# A minibinder for an alphaproteobacterial transcriptional regulator

An aspartate on a short loop between two helices marks this site on a transcriptional regulator from Alphaproteobacteria. Two glutamates lie nearby, and beyond them are a hydrophobic patch and the extended N-terminus. The binder has 77 residues, forming an N-terminal loop and three helices. All complexes here are computer models, and every outcome is a prediction drawn from them.

Target sequence: MTLTCQFEPTVKARADRDPEFRRALVAEAVNSFVEGDIATMKTLLRDYINATDGFDAVAGTLGKSSKSLMRSLGPKGNPQLDTLAPLMAYAARRERIGGFTVVAAG

Starting binder: ELEFEIKSSNLEEVAEIVKKYSEEYVKEMKKKGNPSFEQKARLRRMERWLEALESADEDELIFIIYILIKLLKNLQQ

The predicted pose of the binder on its target:
């Protein structure tokens, strides 16, 4: 069974106009990373970039080529920490996120 | 091979489908005898979001559906 979904225009439009939606998206990327779900982290970060400034602008801010950033966040990409950390910092600053809290699963 | 398009007009229909496939994923993952660390993390996250889906209002619903779809999509990799 193959399940596919693209970042649908309604979801993209919601992310574009709703800061709480964007903050939730970034927070879930962090949660995915902390919980060891790297594939989901990459997917959410790609969607965040596409919903906000786009790869050209974000990569330029990070001092990287757009192609390099796209590939590192692709399904087979393995982003190095010196790529991932500035990207996460950029997103957190853009969304005015002061910090993150991990909740114990119980 | 299922493809979804999330629209305001089909939100409840998509929620039902996504719930069904998410529940099936959770059931199948619990049958595995030795899931990887990443698989366990994805299972916990799906269960958390399925619980949130049960009490979601309209504003919350689109985000929850979106997250569940992304979690399910990564099942295919």

Mutations always refer to the binder. Each design is made from, and compared with, the best so far, called the parent sequence.

## E3->Q + E38->D

Binder E3, in the loop, grazes target T4, while E38 in helix 2 lies against the like-charged target D37. The design is level with the parent sequence by the score and is not kept. Q3 has no steady partner, and D38 only brushes target G36.

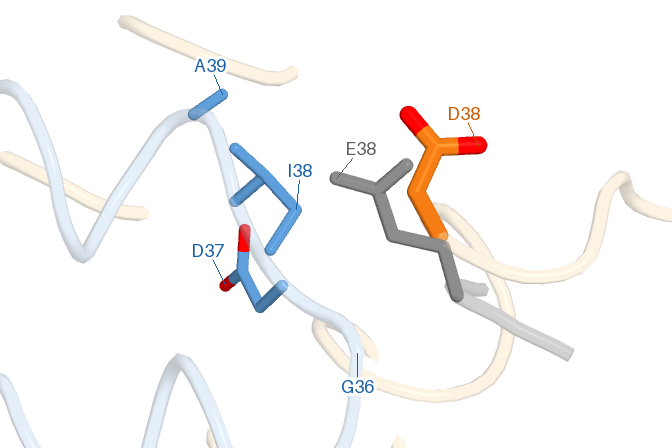
E38->D near target G36, D37, I38 and A39, with the old side chain gray, the new one orange and target residues blue. These views use one predicted model apiece and draw its polar contacts as dashes; the description keeps to bonds found in a majority of the models.

## R42->I

R42 in helix 2 forms a salt bridge with target D37. By the score, the design is superior, and it becomes the parent sequence. I42 packs against D37, binder A41 joins it, and binder E38 gains a hydrogen bond to the backbone of target I38. A compact nonpolar side chain may seat this loop better than a long charged one.

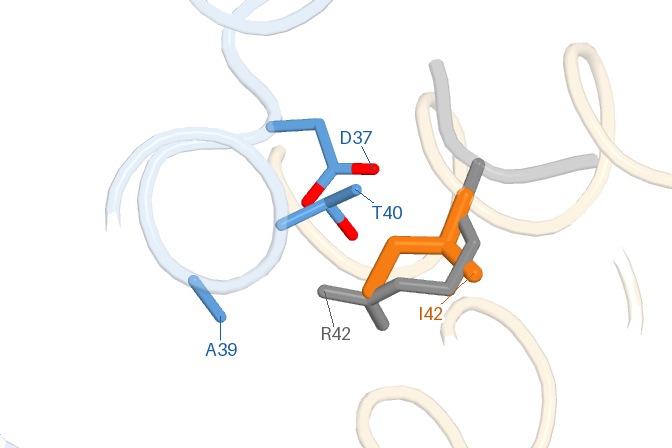
R42->I beside target D37, A39 and T40.

## E3->K + E5->Q + F63->Y

Binder E3 grazes target T4, E5 lies against target E8, and F63 in helix 3 rests on target F21, A24 and L25. This combination is inferior by the score. K3 skims target M1 and Q5 meets target T4. Y63 hydrogen-bonds to the A24 backbone but loses L25, so its hydroxyl may suit the hydrophobic patch poorly, although the loop mutations could also be responsible.

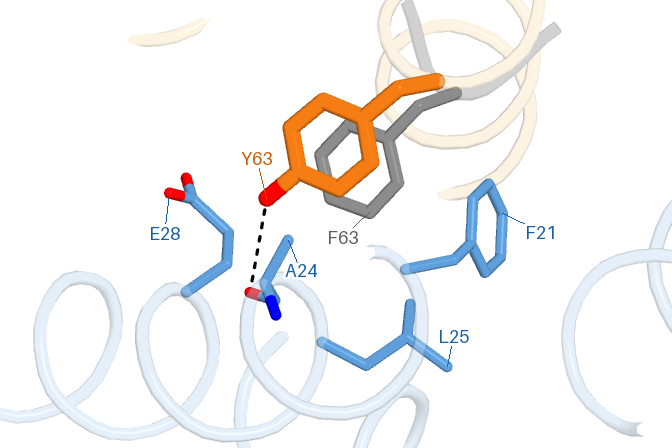
F63->Y with target F21, A24, L25 and E28.

## L71->R + N74->I

In helix 3, L71 touches target T40, and N74 touches target A39 while hydrogen-bonding to T40 and T43. The pair is superior by the score and is carried forward. R71 retains T40, bridges target E28 and D37, and hydrogen-bonds to target S32, taking over partners that binder R45 gives up. I74 packs on A39 and T40. Charge complementarity and nonpolar packing may both help, but their shares cannot be separated.

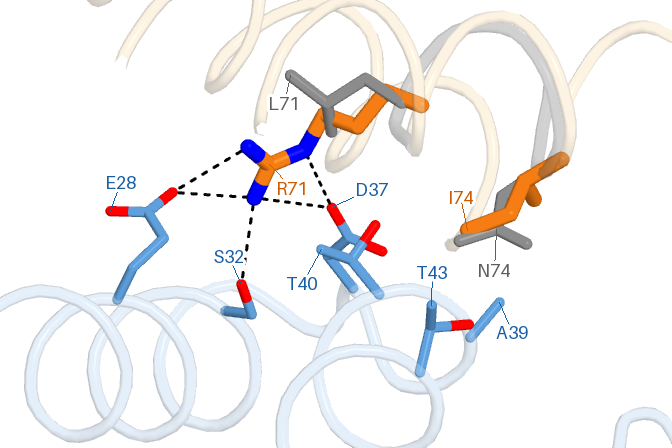
L71->R + N74->I among target E28, S32, D37, A39, T40 and T43.

## L2->M + W49->N + R71->K

Binder L2 touches target M1 and pairs backbones with T4. W49 in helix 2 covers and hydrogen-bonds to target E28, and R71 engages target E28, S32, D37 and T40. The result is far inferior by the score. M2 keeps the backbone pairing, but N49 hardly reaches E28, and K71 holds only D37 and T40. Stripping two partners from E28 is a plausible cause.

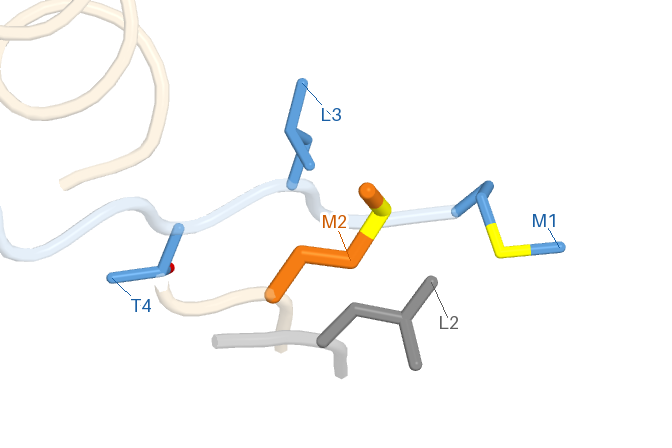
L2->M alongside target M1, L3 and T4.

## E38->Q + R44->M + R48->E

All three sit in helix 2: E38 hydrogen-bonds to the backbone of target I38 and A39, R44 binds target E35 by a salt bridge and a backbone hydrogen bond, and R48 grazes E35. The score marks the design as inferior. Q38 preserves the hydrogen bonds, but M44 loses contact and E48 brings negative charge toward E35, probably a poor exchange on this acidic surface.

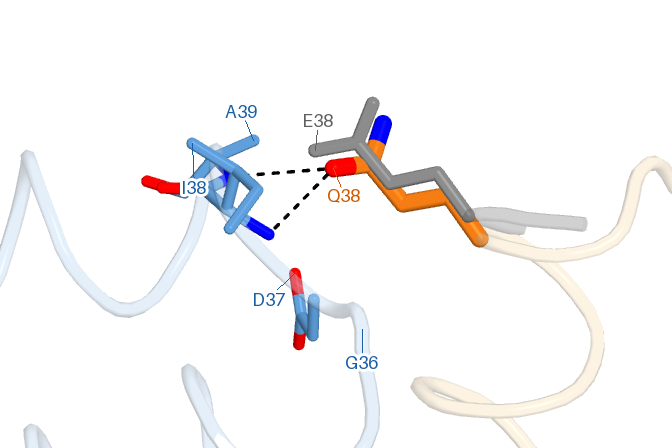
E38->Q next to target G36, D37, I38 and A39.

## Y21->R + R44->V + I74->Y

Y21 in helix 1 packs on target M1 and L3, R44 holds target E35, and I74 covers target A39 and T40. By the score this design is far inferior. The pose shifts, R21 and V44 find no steady partners, and Y74 keeps only A39. Losses at three separate places leave the blame unassigned.

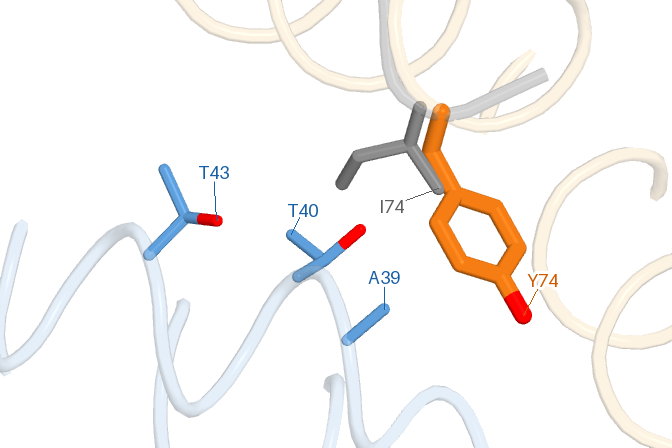
I74->Y by target A39, T40 and T43.

## F4->L + I17->V

F4 in the loop touches target L3 and C5, whereas I17 in helix 1 has no lasting target contact. The design is comparable by the score, and the parent sequence stays. L4 retains only L3 and V17 remains off the interface, suggesting that the aromatic ring is dispensable.

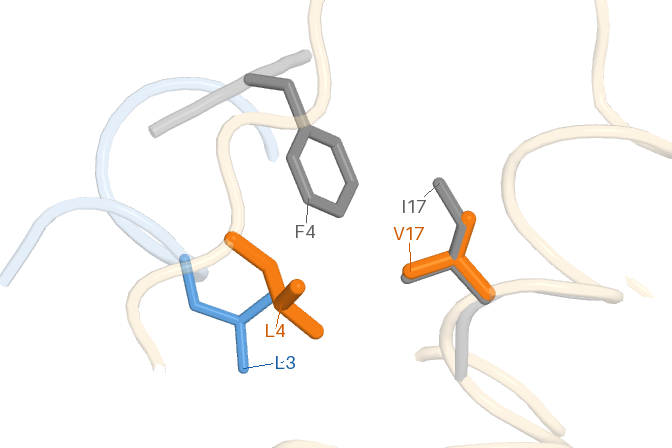
F4->L + I17->V with target L3, the old binder laid onto the new pose.

## I42->R + R45->Q + K70->R

I42 rests on target D37. R45 in helix 2 bridges target E28 and E35, and K70 in helix 3 bridges target E8 and D47. Together the mutations are far inferior by the score. R42 regains its D37 salt bridge, Q45 trades both of its own for a hydrogen bond to target N31, and R70 keeps D47 but approaches the positive target R46. Reversing the earlier gain at 42 and neutralizing 45 may both cost.

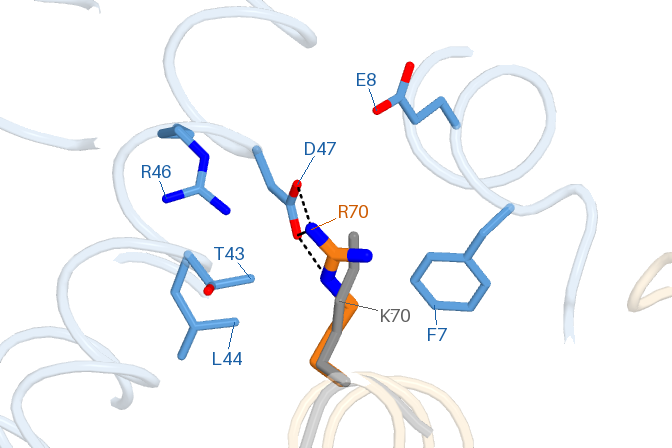
K70->R amid target F7, E8, T43, L44, R46 and D47.

## F4->L + I69->K

F4 touches target L3 and C5, and I69 in helix 3 packs on target C5 and F7. The score puts the design about even with the parent sequence, which is retained. L4 now only skims the target, while K69 reaches target L3 and bridges E8. The new ion pair may offset the lost packing.

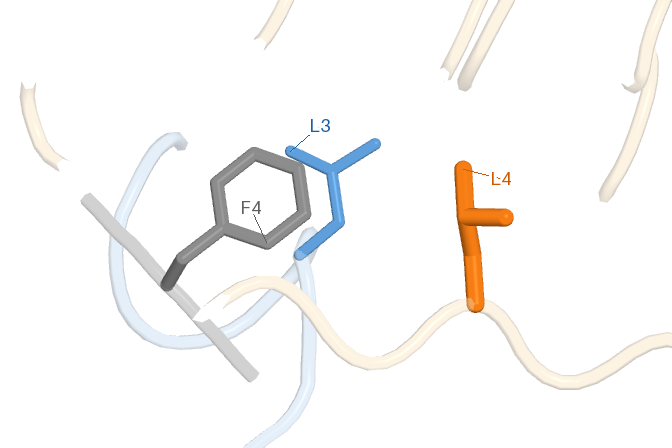
F4->L near target L3, the old binder laid onto the new pose.

## E38->A + I62->N + K70->Y

E38 binds the backbone of target I38 and A39, I62 in helix 3 brushes target R14 and F21, and K70 bridges target E8 and D47. This design proves far inferior by the score. A38 loses the hydrogen bonds, N62 makes only glancing contacts, and Y70 hydrogen-bonds to E8 without either salt bridge. A polar amide beside target F7 and F21 is one possible liability among several.

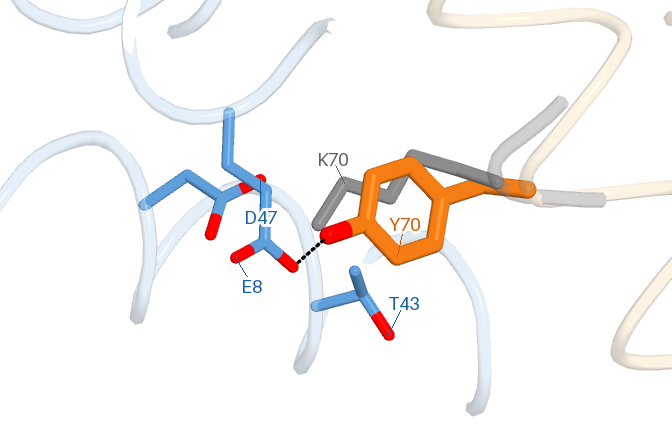
K70->Y with target E8, T43 and D47.

## V18->I + I62->V

V18 in helix 1 has no steady target partner, and I62 lightly touches target R14 and F21. By the score the design is on a par with the parent sequence, and it is set aside. I18 stays off the interface, and V62 appears too short to add firm packing.

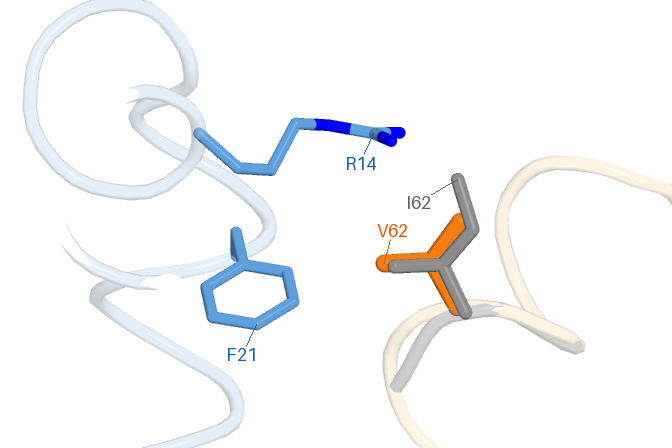
I62->V facing target R14 and F21.

## I69->V + K70->S + K73->A

Along helix 3, I69 touches target C5 and F7, K70 bridges target E8 and D47, and K73 grazes C5. The design is about equal by the score and is not adopted. V69 keeps both partners, while S70 and A73 have none. The K70 salt bridges thus seem expendable, so their loss is an unlikely explanation for the earlier setbacks involving this position.

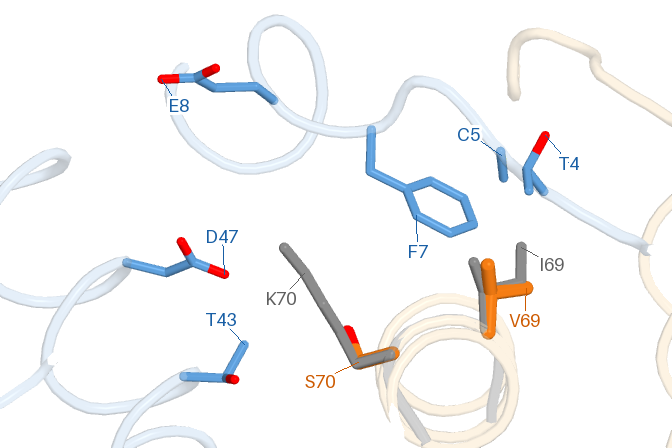
I69->V + K70->S near target T4, C5, F7, E8, T43 and D47.

## E1->F + A41->L + I42->M

Binder E1 hydrogen-bonds to target T4. In helix 2, A41 fits against target E35, G36 and D37, and I42 against D37. The outcome is far inferior by the score. Modeling yields no reliable arrangement, so the new contacts are unknown. Crowding by L41 is conceivable but unproven.

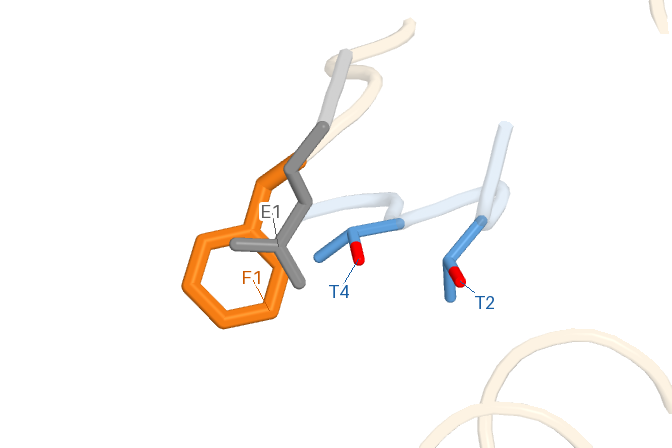
E1->F with target T2 and T4, the variant laid onto the earlier design's pose.

## E5->D + V14->A + I62->L

Loop residue E5 and V14 in helix 1 have no steady target contacts, and I62 just reaches target R14 and F21. Superior by the score, this design becomes the parent sequence. D5 and A14 remain off the interface, but L62 packs on target T10, V11, R14 and F21. Leucine branches farther from the backbone than isoleucine or valine and may fill this patch better, though indirect effects of the other mutations remain possible.

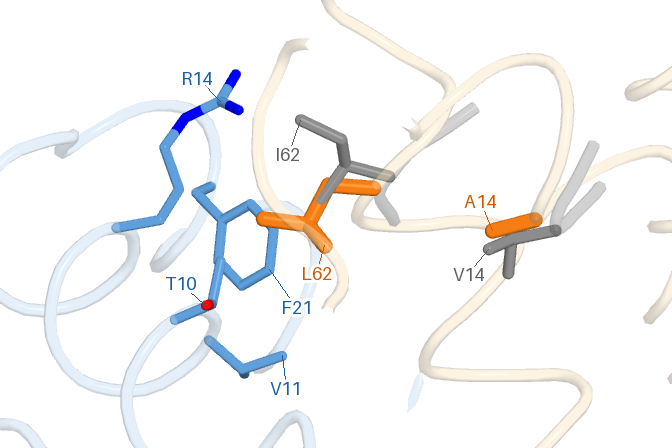
I62->L + V14->A with target T10, V11, R14 and F21.

## I42->H

I42 packs against target D37. The substitution is far inferior by the score. H42 still touches D37 and adds hydrogen bonds to it and to target T40, while binder A41 loses target G36. As with arginine, polar bonding seems a poor substitute for the fit of isoleucine.

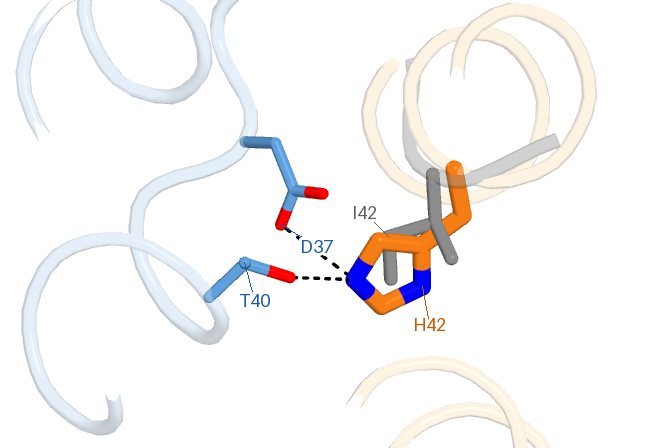
I42->H beside target D37 and T40.

## W49->N

W49 lies over target E28 and hydrogen-bonds to it. By the score, the design is inferior. N49 scarcely reaches E28, and binder Y66 loses target L44. Tryptophan probably supplies a combination of reach, surface and hydrogen-bond donor that asparagine cannot match.

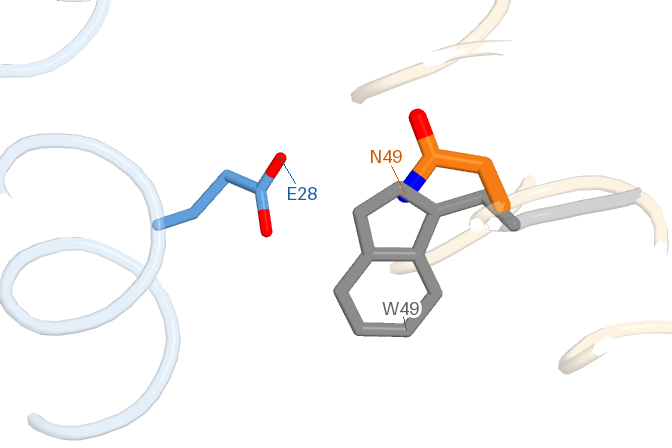
W49->N opposite target E28.

## What the target asks of a binder

The best design carries E5->D + V14->A + R42->I + I62->L + L71->R + N74->I. It is far superior to the start by the score, and its interface is predicted with confidence.

Final binder: ELEFDIKSSNLEEAAEIVKKYSEEYVKEMKKKGNPSFEQKAILRRMERWLEALESADEDELLFIIYILIKRLKILQQ

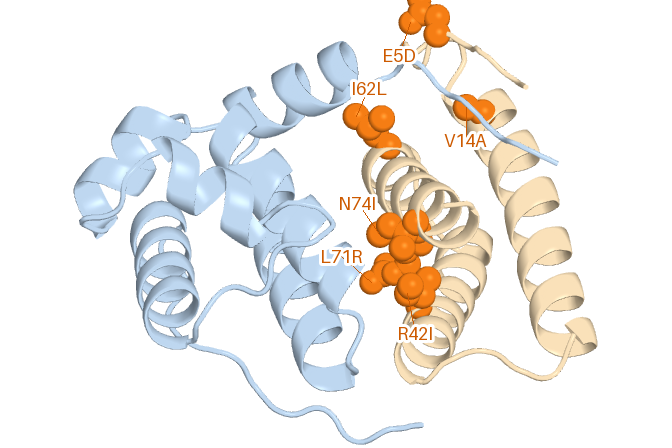
The whole final complex, with the target pale blue, the binder pale orange and side chains that differ from the start as orange spheres.

The predictions favor arginines at binder positions 44, 45 and 71 facing the acidic target E28, E35 and D37, with W49 covering E28. At the target loop they favor isoleucine at 42, flanked by a small A41 and a hydrogen-bonding side chain at 38. Binder L62, F63, Y66 and I67 cover the hydrophobic surface of target F7, V11, F21, L25 and L44, and I74 covers target A39 and T40. Binder L2 and Y21 hold the target's N-terminus by backbone pairing and packing, respectively. Only the preferences at 42 and 49 rest on single mutations.

The models tolerate some changes at binder positions 4, 69, 70 and 73. They disfavor arginine or histidine at 42, asparagine at 49, and combinations that withdraw positive charge from the acidic cluster or add polar groups at 62 or 63.